Designing a nanobody against an SCP2 domain

The site on this SCP2 domain-containing protein from Alphaproteobacteria poses a mixed chemical problem. Greasy helical side chains lie beside a strand and loops carrying both positive and negative charges, so a binder has to cover the nonpolar surface without leaving polar groups buried and unpaired. Nothing here comes from an experiment, as structures and outcomes alike are predicted.

Target sequence: MTLQELADRITTNLQNKDVAEGLIDLHLTDMGHVHVDLTKKTAKAADAGLQGPNSYVEISSDNLKKIRDGQLHPAMALMTRKIKVRGDLELVGQVAKLMKS

Starting nanobody: EVQLVESGGGLVQPGGSLRLSCTTSTSLKYFIRLGWYRQAPGKQRELVASIILFGGPNYADSMKGRFTISRDNARNTVFLEMNNLTTEDTAVYYCNARRDSDDSPGEDYWGQGTQVTVSS

Co-folded model of the target and the binder:
């Protein structure tokens, strides 16, 4: 899955959802960033991090795949620092739900 | 600077109940883990209950079914409901909160503790 394909999936999954507002910088350490705008319900691949995001998430593409495949529980990834999060974590939880569908 | 203040401890009869509160100086939504620990005299501090981002409540085995951890984000407060208390629950109870940072290990914050005494 390319970074743009991930961004497009998030954009599609945001449609017709009741989500909080905010900006998330999703940093795939081996690929780049996805700028998620929950207010506009869009996500966009980018080479650089978002300026002033409400939330920041950092994970490798391999660990993200393991989470999506059920091989790594997100809570365990967090406790073993395979995922790093900062800022408003309610927004992070909303994106995680969207990525499961 | 994050500050945590516990309250609600005190003296209670065996079989009784207490509700502990922990108020934080910042919004709870910034912490990856919120929890309660306890330490009885001469013993090591032990986990009682925690809430971890992406996970549900987690309890030490001896507390399950008797204790409930919860949070009120609007009031920046974490609760521990303690039911059917025994003398073995006598301890100082500490609130804990953990926040991640991008350049260092997660930051743990601790309250000063509140005494719970279960005695006839």
């Amino acid at each position: 899955m390319t970074l743009q394909e991930l961004a497009d999936r998030i954009t599609t999954n945001l449609q017709n959802k009741d989500v909080a507002e905010g900006l998330i910088d999703l940093h795939l350490t081996d690929m780049g960033h996805v700028h998620v705008d929950l207010t506009k319900k869009t996500a966009k691949a980018a080479d650089a991090g978002l300026q002033g995001p409400n939330s920041y998430v950092e994970i490798s593409s391999d660990n993200l795949k393991k989470i999506r495949d059920g091989q790594l529980h997100p809570a365990m990834a967090l406790m073993t620092r395979k995922i790093k999060v900062r800022g408003d974590l309610e927004l992070v939880g909303q994106v995680a739900k969207l990525m499961k569908s | 600077e994050v500050q945590l203040v516990e309250s609600g401890g005190g003296l209670v009869q065996p079989g009784g109940s207490l509700r502990l509160s922990c108020t934080t100086s910042t919004s709870l939504k910034y912490f990856i883990r919120l929890g309660w620990y306890r330490q009885a005299p001469g013993k090591q501090r032990e986990l009682v209950a925690s809430i971890i981002l992406f996970g549900g409540p987690n309890y030490a085995d001896s507390m399950k079914g008797r204790f409930t951890i919860s949070r009120d984000n609007a009031r920046n407060t974490v609760f521990l409901e303690m039911n059917n208390l025994t003398t073995e629950d006598t301890a100082v109870y500490y609130c804990n909160a953990r926040r991640d940072s991008d350049d260092s290990p997660g930051e743990d914050y601790w309250g000063q503790g509140t005494q719970v005494t279960v005695s006839s």

Numbering runs sequentially along each chain, with no antibody scheme. All mutations are in the nanobody, and target residues are labelled as such.

Round 1 tries F31N/F54P, which ranks far worse than the start. F54 in CDR2 originally rests against target P74, A75 and V92, while F31 in CDR1 only grazes target L89. The variant has no reliable pose. Losing the aromatic ring at 54 is a plausible cause, though the mutations cannot be separated.

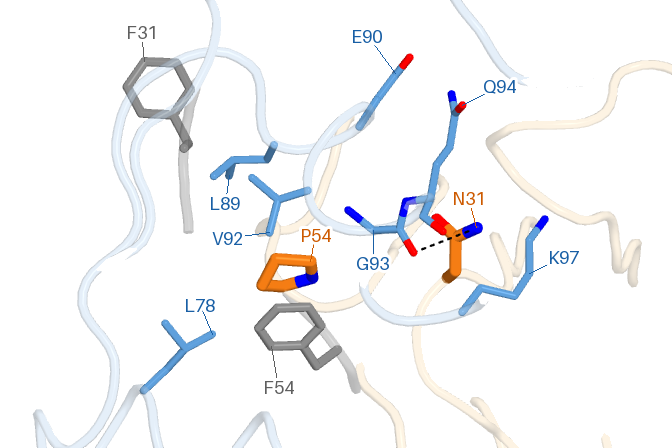
F31N/F54P near target L78, L89 and V92, with old side chains gray, new ones orange and target residues blue. Here and below, any dashes link polar atoms that lie close in one sampled model; only those that persist from model to model count as bonds in the text.

Round 2, K29R/D100E, ranks about level with the start, which remains the running best. Arginine in CDR1 keeps lysine's salt bridge to target D88 and adds one to target E90, while position 100 in CDR3 still only skims the strand. The extra ion pair brings no evident benefit.

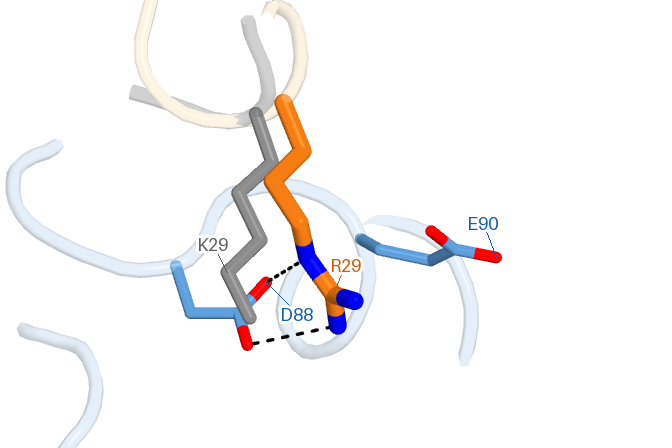
K29R beside target D88 and E90.

With F54E/D100L, round 3 is predicted to bind far worse. No dependable pose emerges, so the new contacts are unknown. Glutamate would put a charge where phenylalanine covers nonpolar helix surface, which is probably costly, although D100L may contribute.

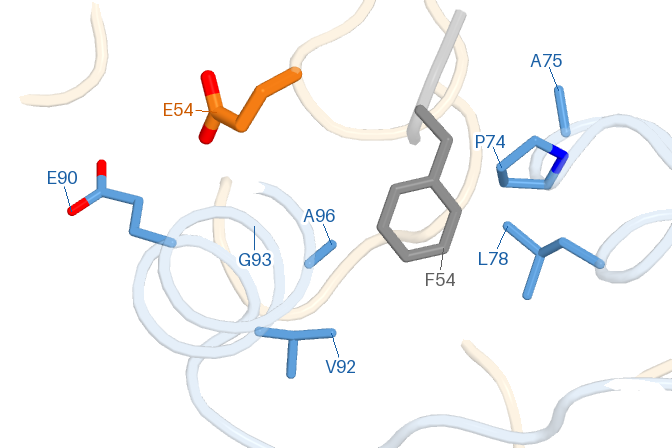
F54E laid onto the earlier design's pose, near target P74, A75 and V92.

Round 4 introduces I32V/G106L, ranks better and becomes the running best. The smaller valine in CDR1 keeps contact with target L78 but eases off target L89. In CDR3, leucine brushes target L78, M79 and R81, where glycine had no lasting contact, and F54 now reaches target A96. The nanobody may be settling more comfortably over the helices.

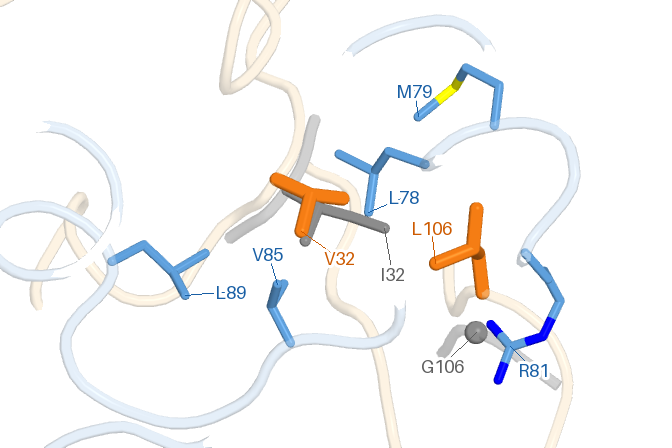
I32V/G106L with target L78, M79, R81 and L89.

V32S/D100Y, in round 5, is a poorer predicted binder. In the running best, D100 forms a salt bridge with target R81 and a hydrogen bond to the backbone of target V85. Tyrosine trades these for packing against target L78 and V85, while serine loosens position 32's hold on target L78. Either loss could explain the drop.

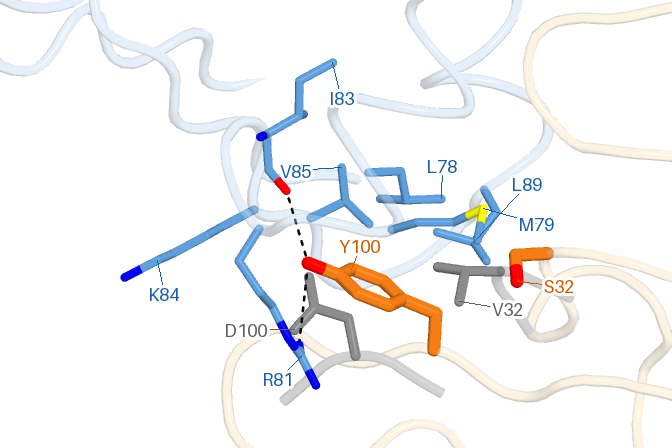
V32S/D100Y with target L78, R81, V85 and L89.

Round 6 tests Y30F/D100E, which ranks much the same and is not kept. Phenylalanine in CDR1 lies against target G87 and D88 as tyrosine does, suggesting that the hydroxyl is dispensable. Glutamate preserves the links to target R81 and the target V85 backbone, so either acid seems to serve.

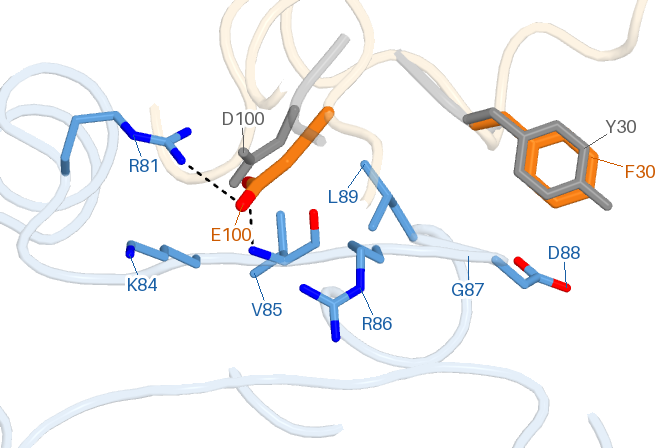
Y30F/D100E near target R81, V85, G87 and D88.

Y30S/F31M is predicted to bind worse in round 7. Serine retains only glancing contacts in place of the ring's packing against target G87 and D88. Methionine at 31 grazes target L89 just as phenylalanine does, which makes the missing ring at 30 the likelier cause.

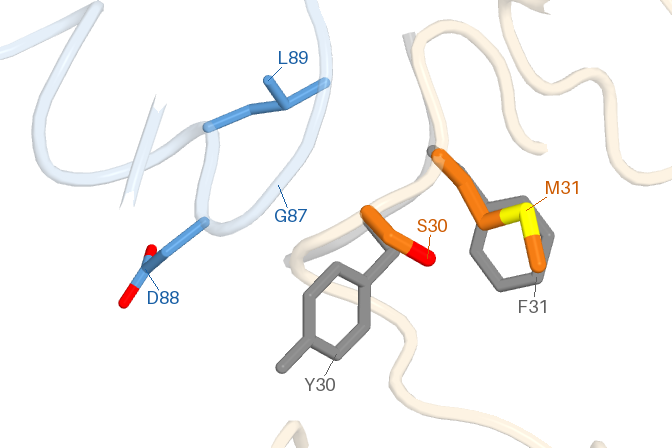
Y30S/F31M beside target G87, D88 and L89.

Round 8 brings G55A/D102G, a better predicted binder that is carried forward. Alanine in CDR2 sits lightly by target H73 and A75. Position 102 in CDR3 gives up a salt bridge with target R86, and its backbone instead hydrogen bonds to target R81. Glycine's flexibility may let the loop fit more closely, though A55 could share the credit.

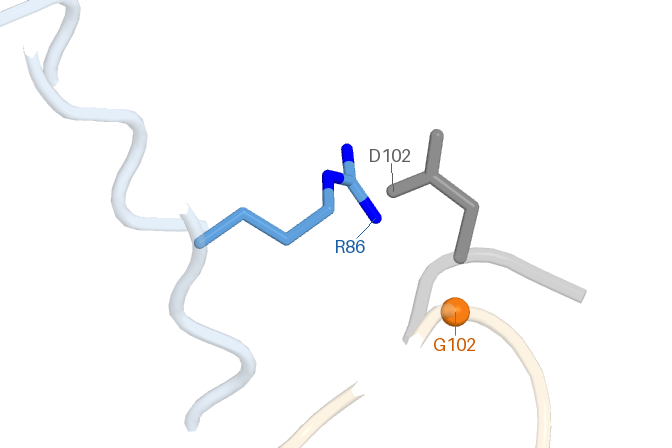
D102G next to target R86.

In round 9, Y30L/D100W ranks far worse. Leucine holds on to target G87 but loses target D88. Tryptophan spreads over target Y56, K84, V85 and R86 at the expense of aspartate's salt bridge and hydrogen bond, and L53 and L106 lose packing too. Added bulk seems a poor substitute for those polar links.

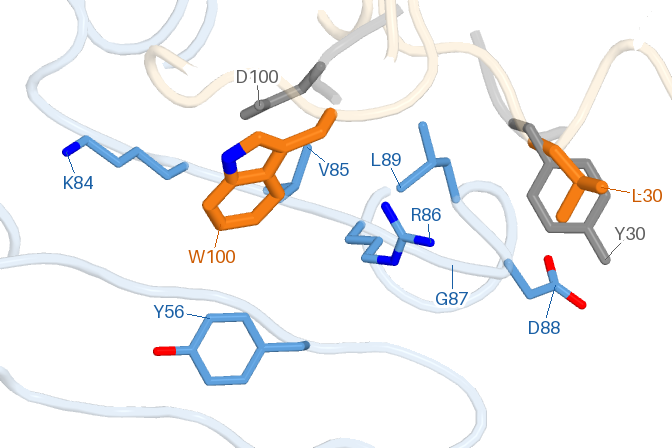
Y30L/D100W with target Y56, K84, V85, R86 and G87.

Round 10, R98K/S101T, is predicted to bind better and takes over as the running best. Both sit in CDR3, where neither residue at 98 makes steady contact and threonine only just reaches target R86. Elsewhere F54 gains target L78, and S104 hydrogen bonds to target R81. The mutated residues' own contacts do not explain the gain.

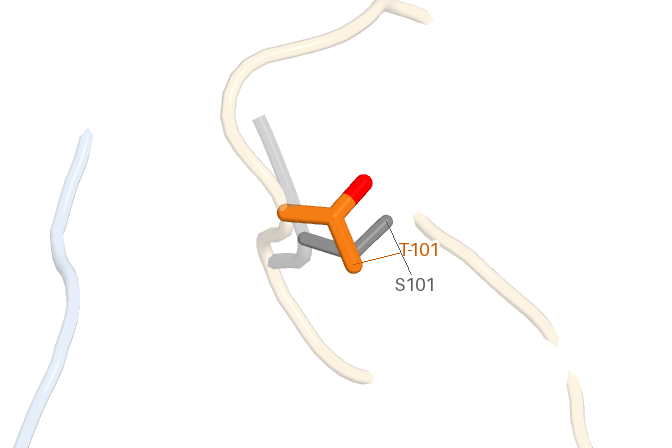
S101T, with no target residue near enough to be drawn.

F31L/D103G ranks better in round 11, and both mutations stay. Local contacts are unchanged: residue 31 skims target L89, and the backbone at 103 bonds to target R81. G102 gains a backbone hydrogen bond to target K84, F54 shifts from target L78 to I83, and S104 loses its bond to target R81. A more pliable CDR3 is one possible explanation.

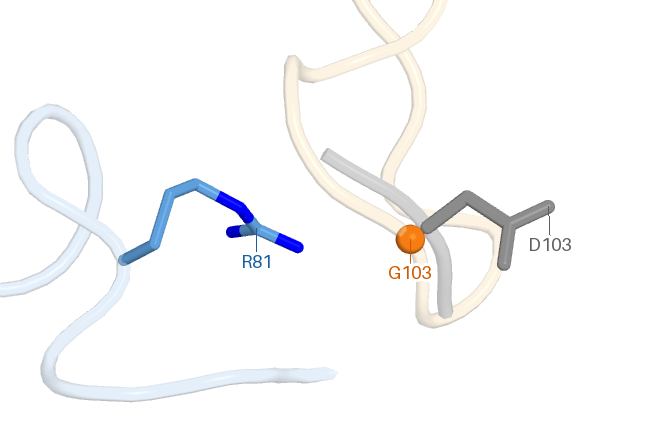
D103G beside target R81.

Round 12 pairs K29R/R33I and yields a poorer predicted binder. R29 again bridges to target D88 and E90, and isoleucine in CDR1 meets target M79 as R33 does. However, L53 loses target L78, and K98 loses the contact it has by now made with target M79. Since K29R appeared harmless in round 2, suspicion leans toward R33I.

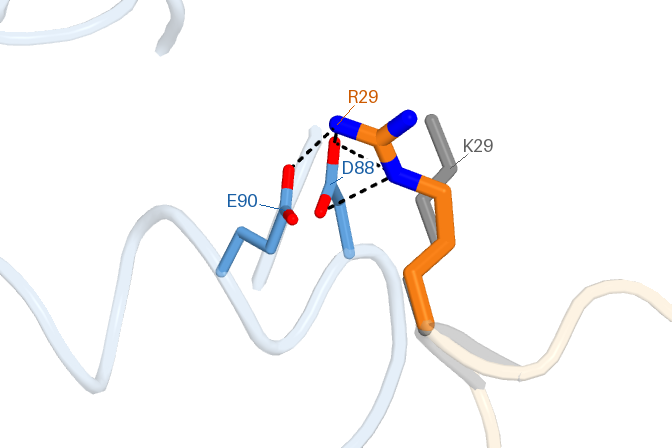
K29R with target D88 and E90.

S104T/E107D leaves the ranking essentially unchanged in round 13, so the running best stands. Threonine in CDR3 lies more snugly against target R81 than serine does, while neither acid at 107 steadily engages the target.

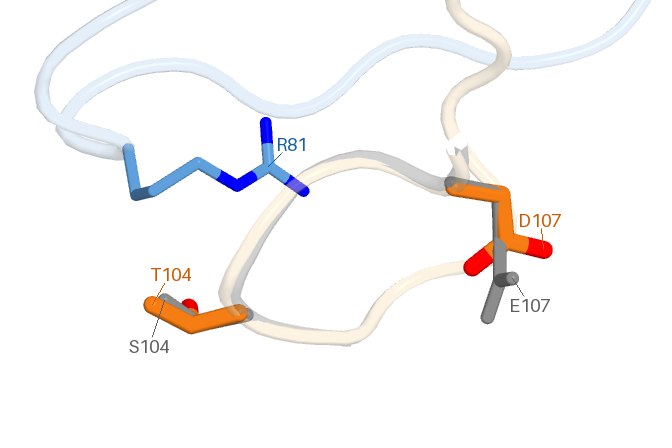
S104T/E107D near target R81.

Round 14, K29S/G102D, is predicted to bind far worse. Serine keeps the main-chain hydrogen bond with target L89 but loses lysine's salt bridge to target D88 and its packing against target D88 and E90. Aspartate recovers the bridge to target R86 while forfeiting the backbone bond to target K84. Both changes may hurt.

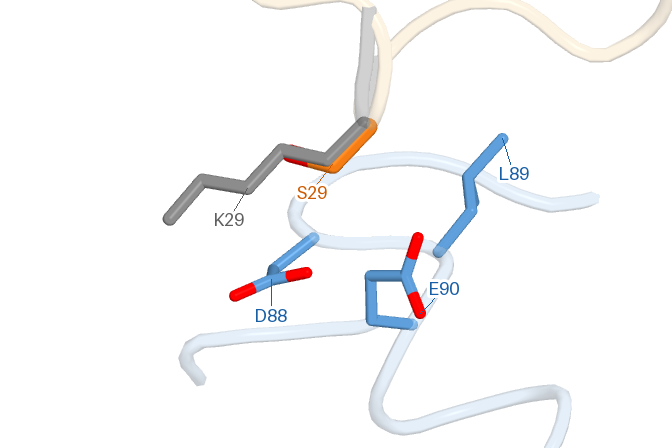
K29S beside target D88, L89 and E90.

K29G/F54Y makes round 15 a far poorer predicted binder. Glycine likewise keeps only the main-chain bond to target L89. Tyrosine hydrogen bonds to that residue's backbone and meets target G93, but leaves target A75, I83 and A96. Its hydroxyl may pull the ring out of place, although losing lysine could account for the result alone.

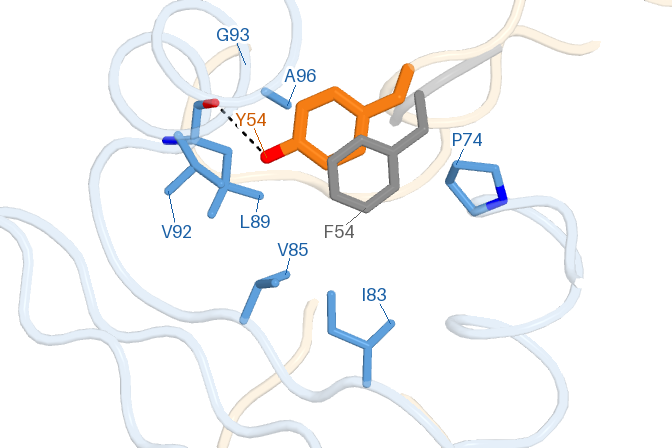
F54Y among target P74, L89, V92 and G93.

Round 16 tries I52V/G102P, and it ranks far worse. Valine in CDR2 loses a faint contact with target L78. Proline presses against target Y56, K84, V85 and R86, but the backbone bonds from 102 to target K84 and from 103 to target R81 disappear, with S104 bonding to the latter instead. Proline's rigid ring probably reshapes the loop.

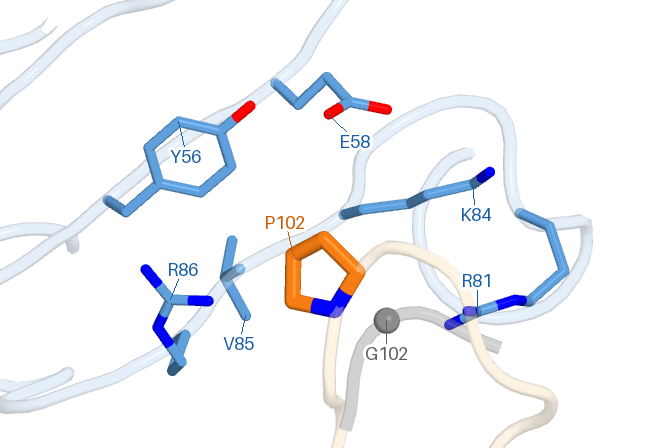
G102P with target Y56, R81, K84, V85 and R86.

In round 17, V32S/L106F is predicted to bind far worse. Valine by now packs against target L78 and L89, which serine scarcely reaches. Phenylalanine at 106 swaps target M79 for L78, and contacts from K98 and G102 lapse. Both V32S variants fare badly, hinting that 32 should stay nonpolar, though neither isolates it.

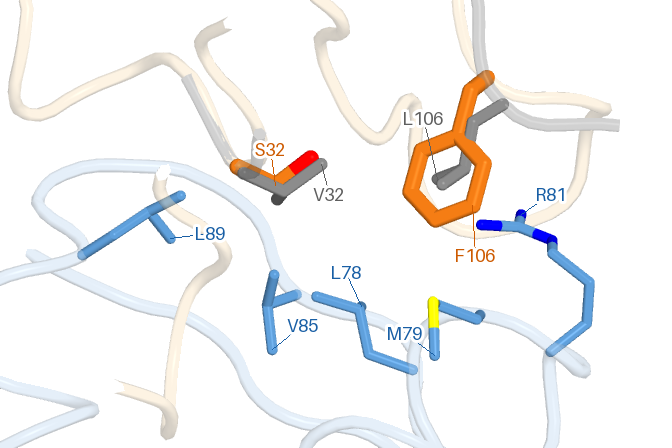
V32S/L106F near target L78, M79, R81 and L89.

Round 18 combines R33G/G103H/S104T/E107D, which ranks better and becomes the running best. Glycine at 33 gives up target M79, histidine preserves the backbone bond to target R81, and threonine both packs against that arginine and hydrogen bonds to it. CDR2 also shifts, with I52, L53 and F54 gaining target A75, P74 and G93 respectively while some older contacts fade. S104T/E107D was neutral in round 13, so the gain probably involves R33G, G103H or the combination.

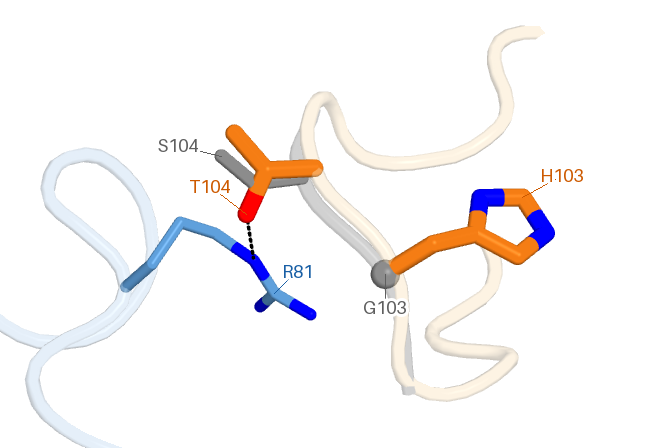
G103H and S104T beside target R81.

That design is the overall best, and it is predicted to bind far better than the start, with a confidently modelled interface.

Final nanobody: EVQLVESGGGLVQPGGSLRLSCTTSTSLKYLVGLGWYRQAPGKQRELVASIILFAGPNYADSMKGRFTISRDNARNTVFLEMNNLTTEDTAVYYCNAKRDTGHTPLDDYWGQGTQVTVSS

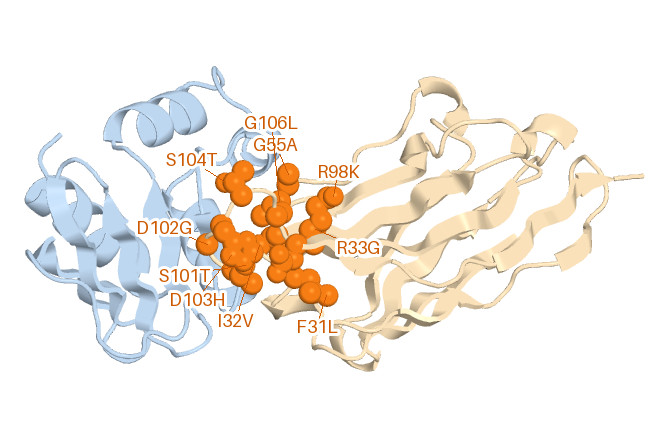
The whole final complex, with the target pale blue, the nanobody pale orange and side chains that differ from the start as orange spheres.

The predictions favor a nonpolar center with polar partners on either side, although every round changes several residues and single-position preferences remain inferences. V32, I52, L53 and L106 gather around target L78, and phenylalanine at 54 covers target V92, G93 and A96. On the acidic side, the target appears to want a long positive side chain at 29 for target D88 and E90, plus an aromatic ring at 30. On the basic side, it favors an acid at 100 for target R81 and the target V85 backbone, glycine at 102, and a CDR3 backbone free to hydrogen bond with target R81 and K84.

The changes to avoid are those seen in the poorer predicted binders: a short residue at 29, loss of the ring at 30, serine at 32, charge or proline at 54, large uncharged residues at 100, and proline or aspartate at 102. An extra salt bridge or a bigger side chain is not reliably favored, especially when it displaces existing packing or hydrogen bonds.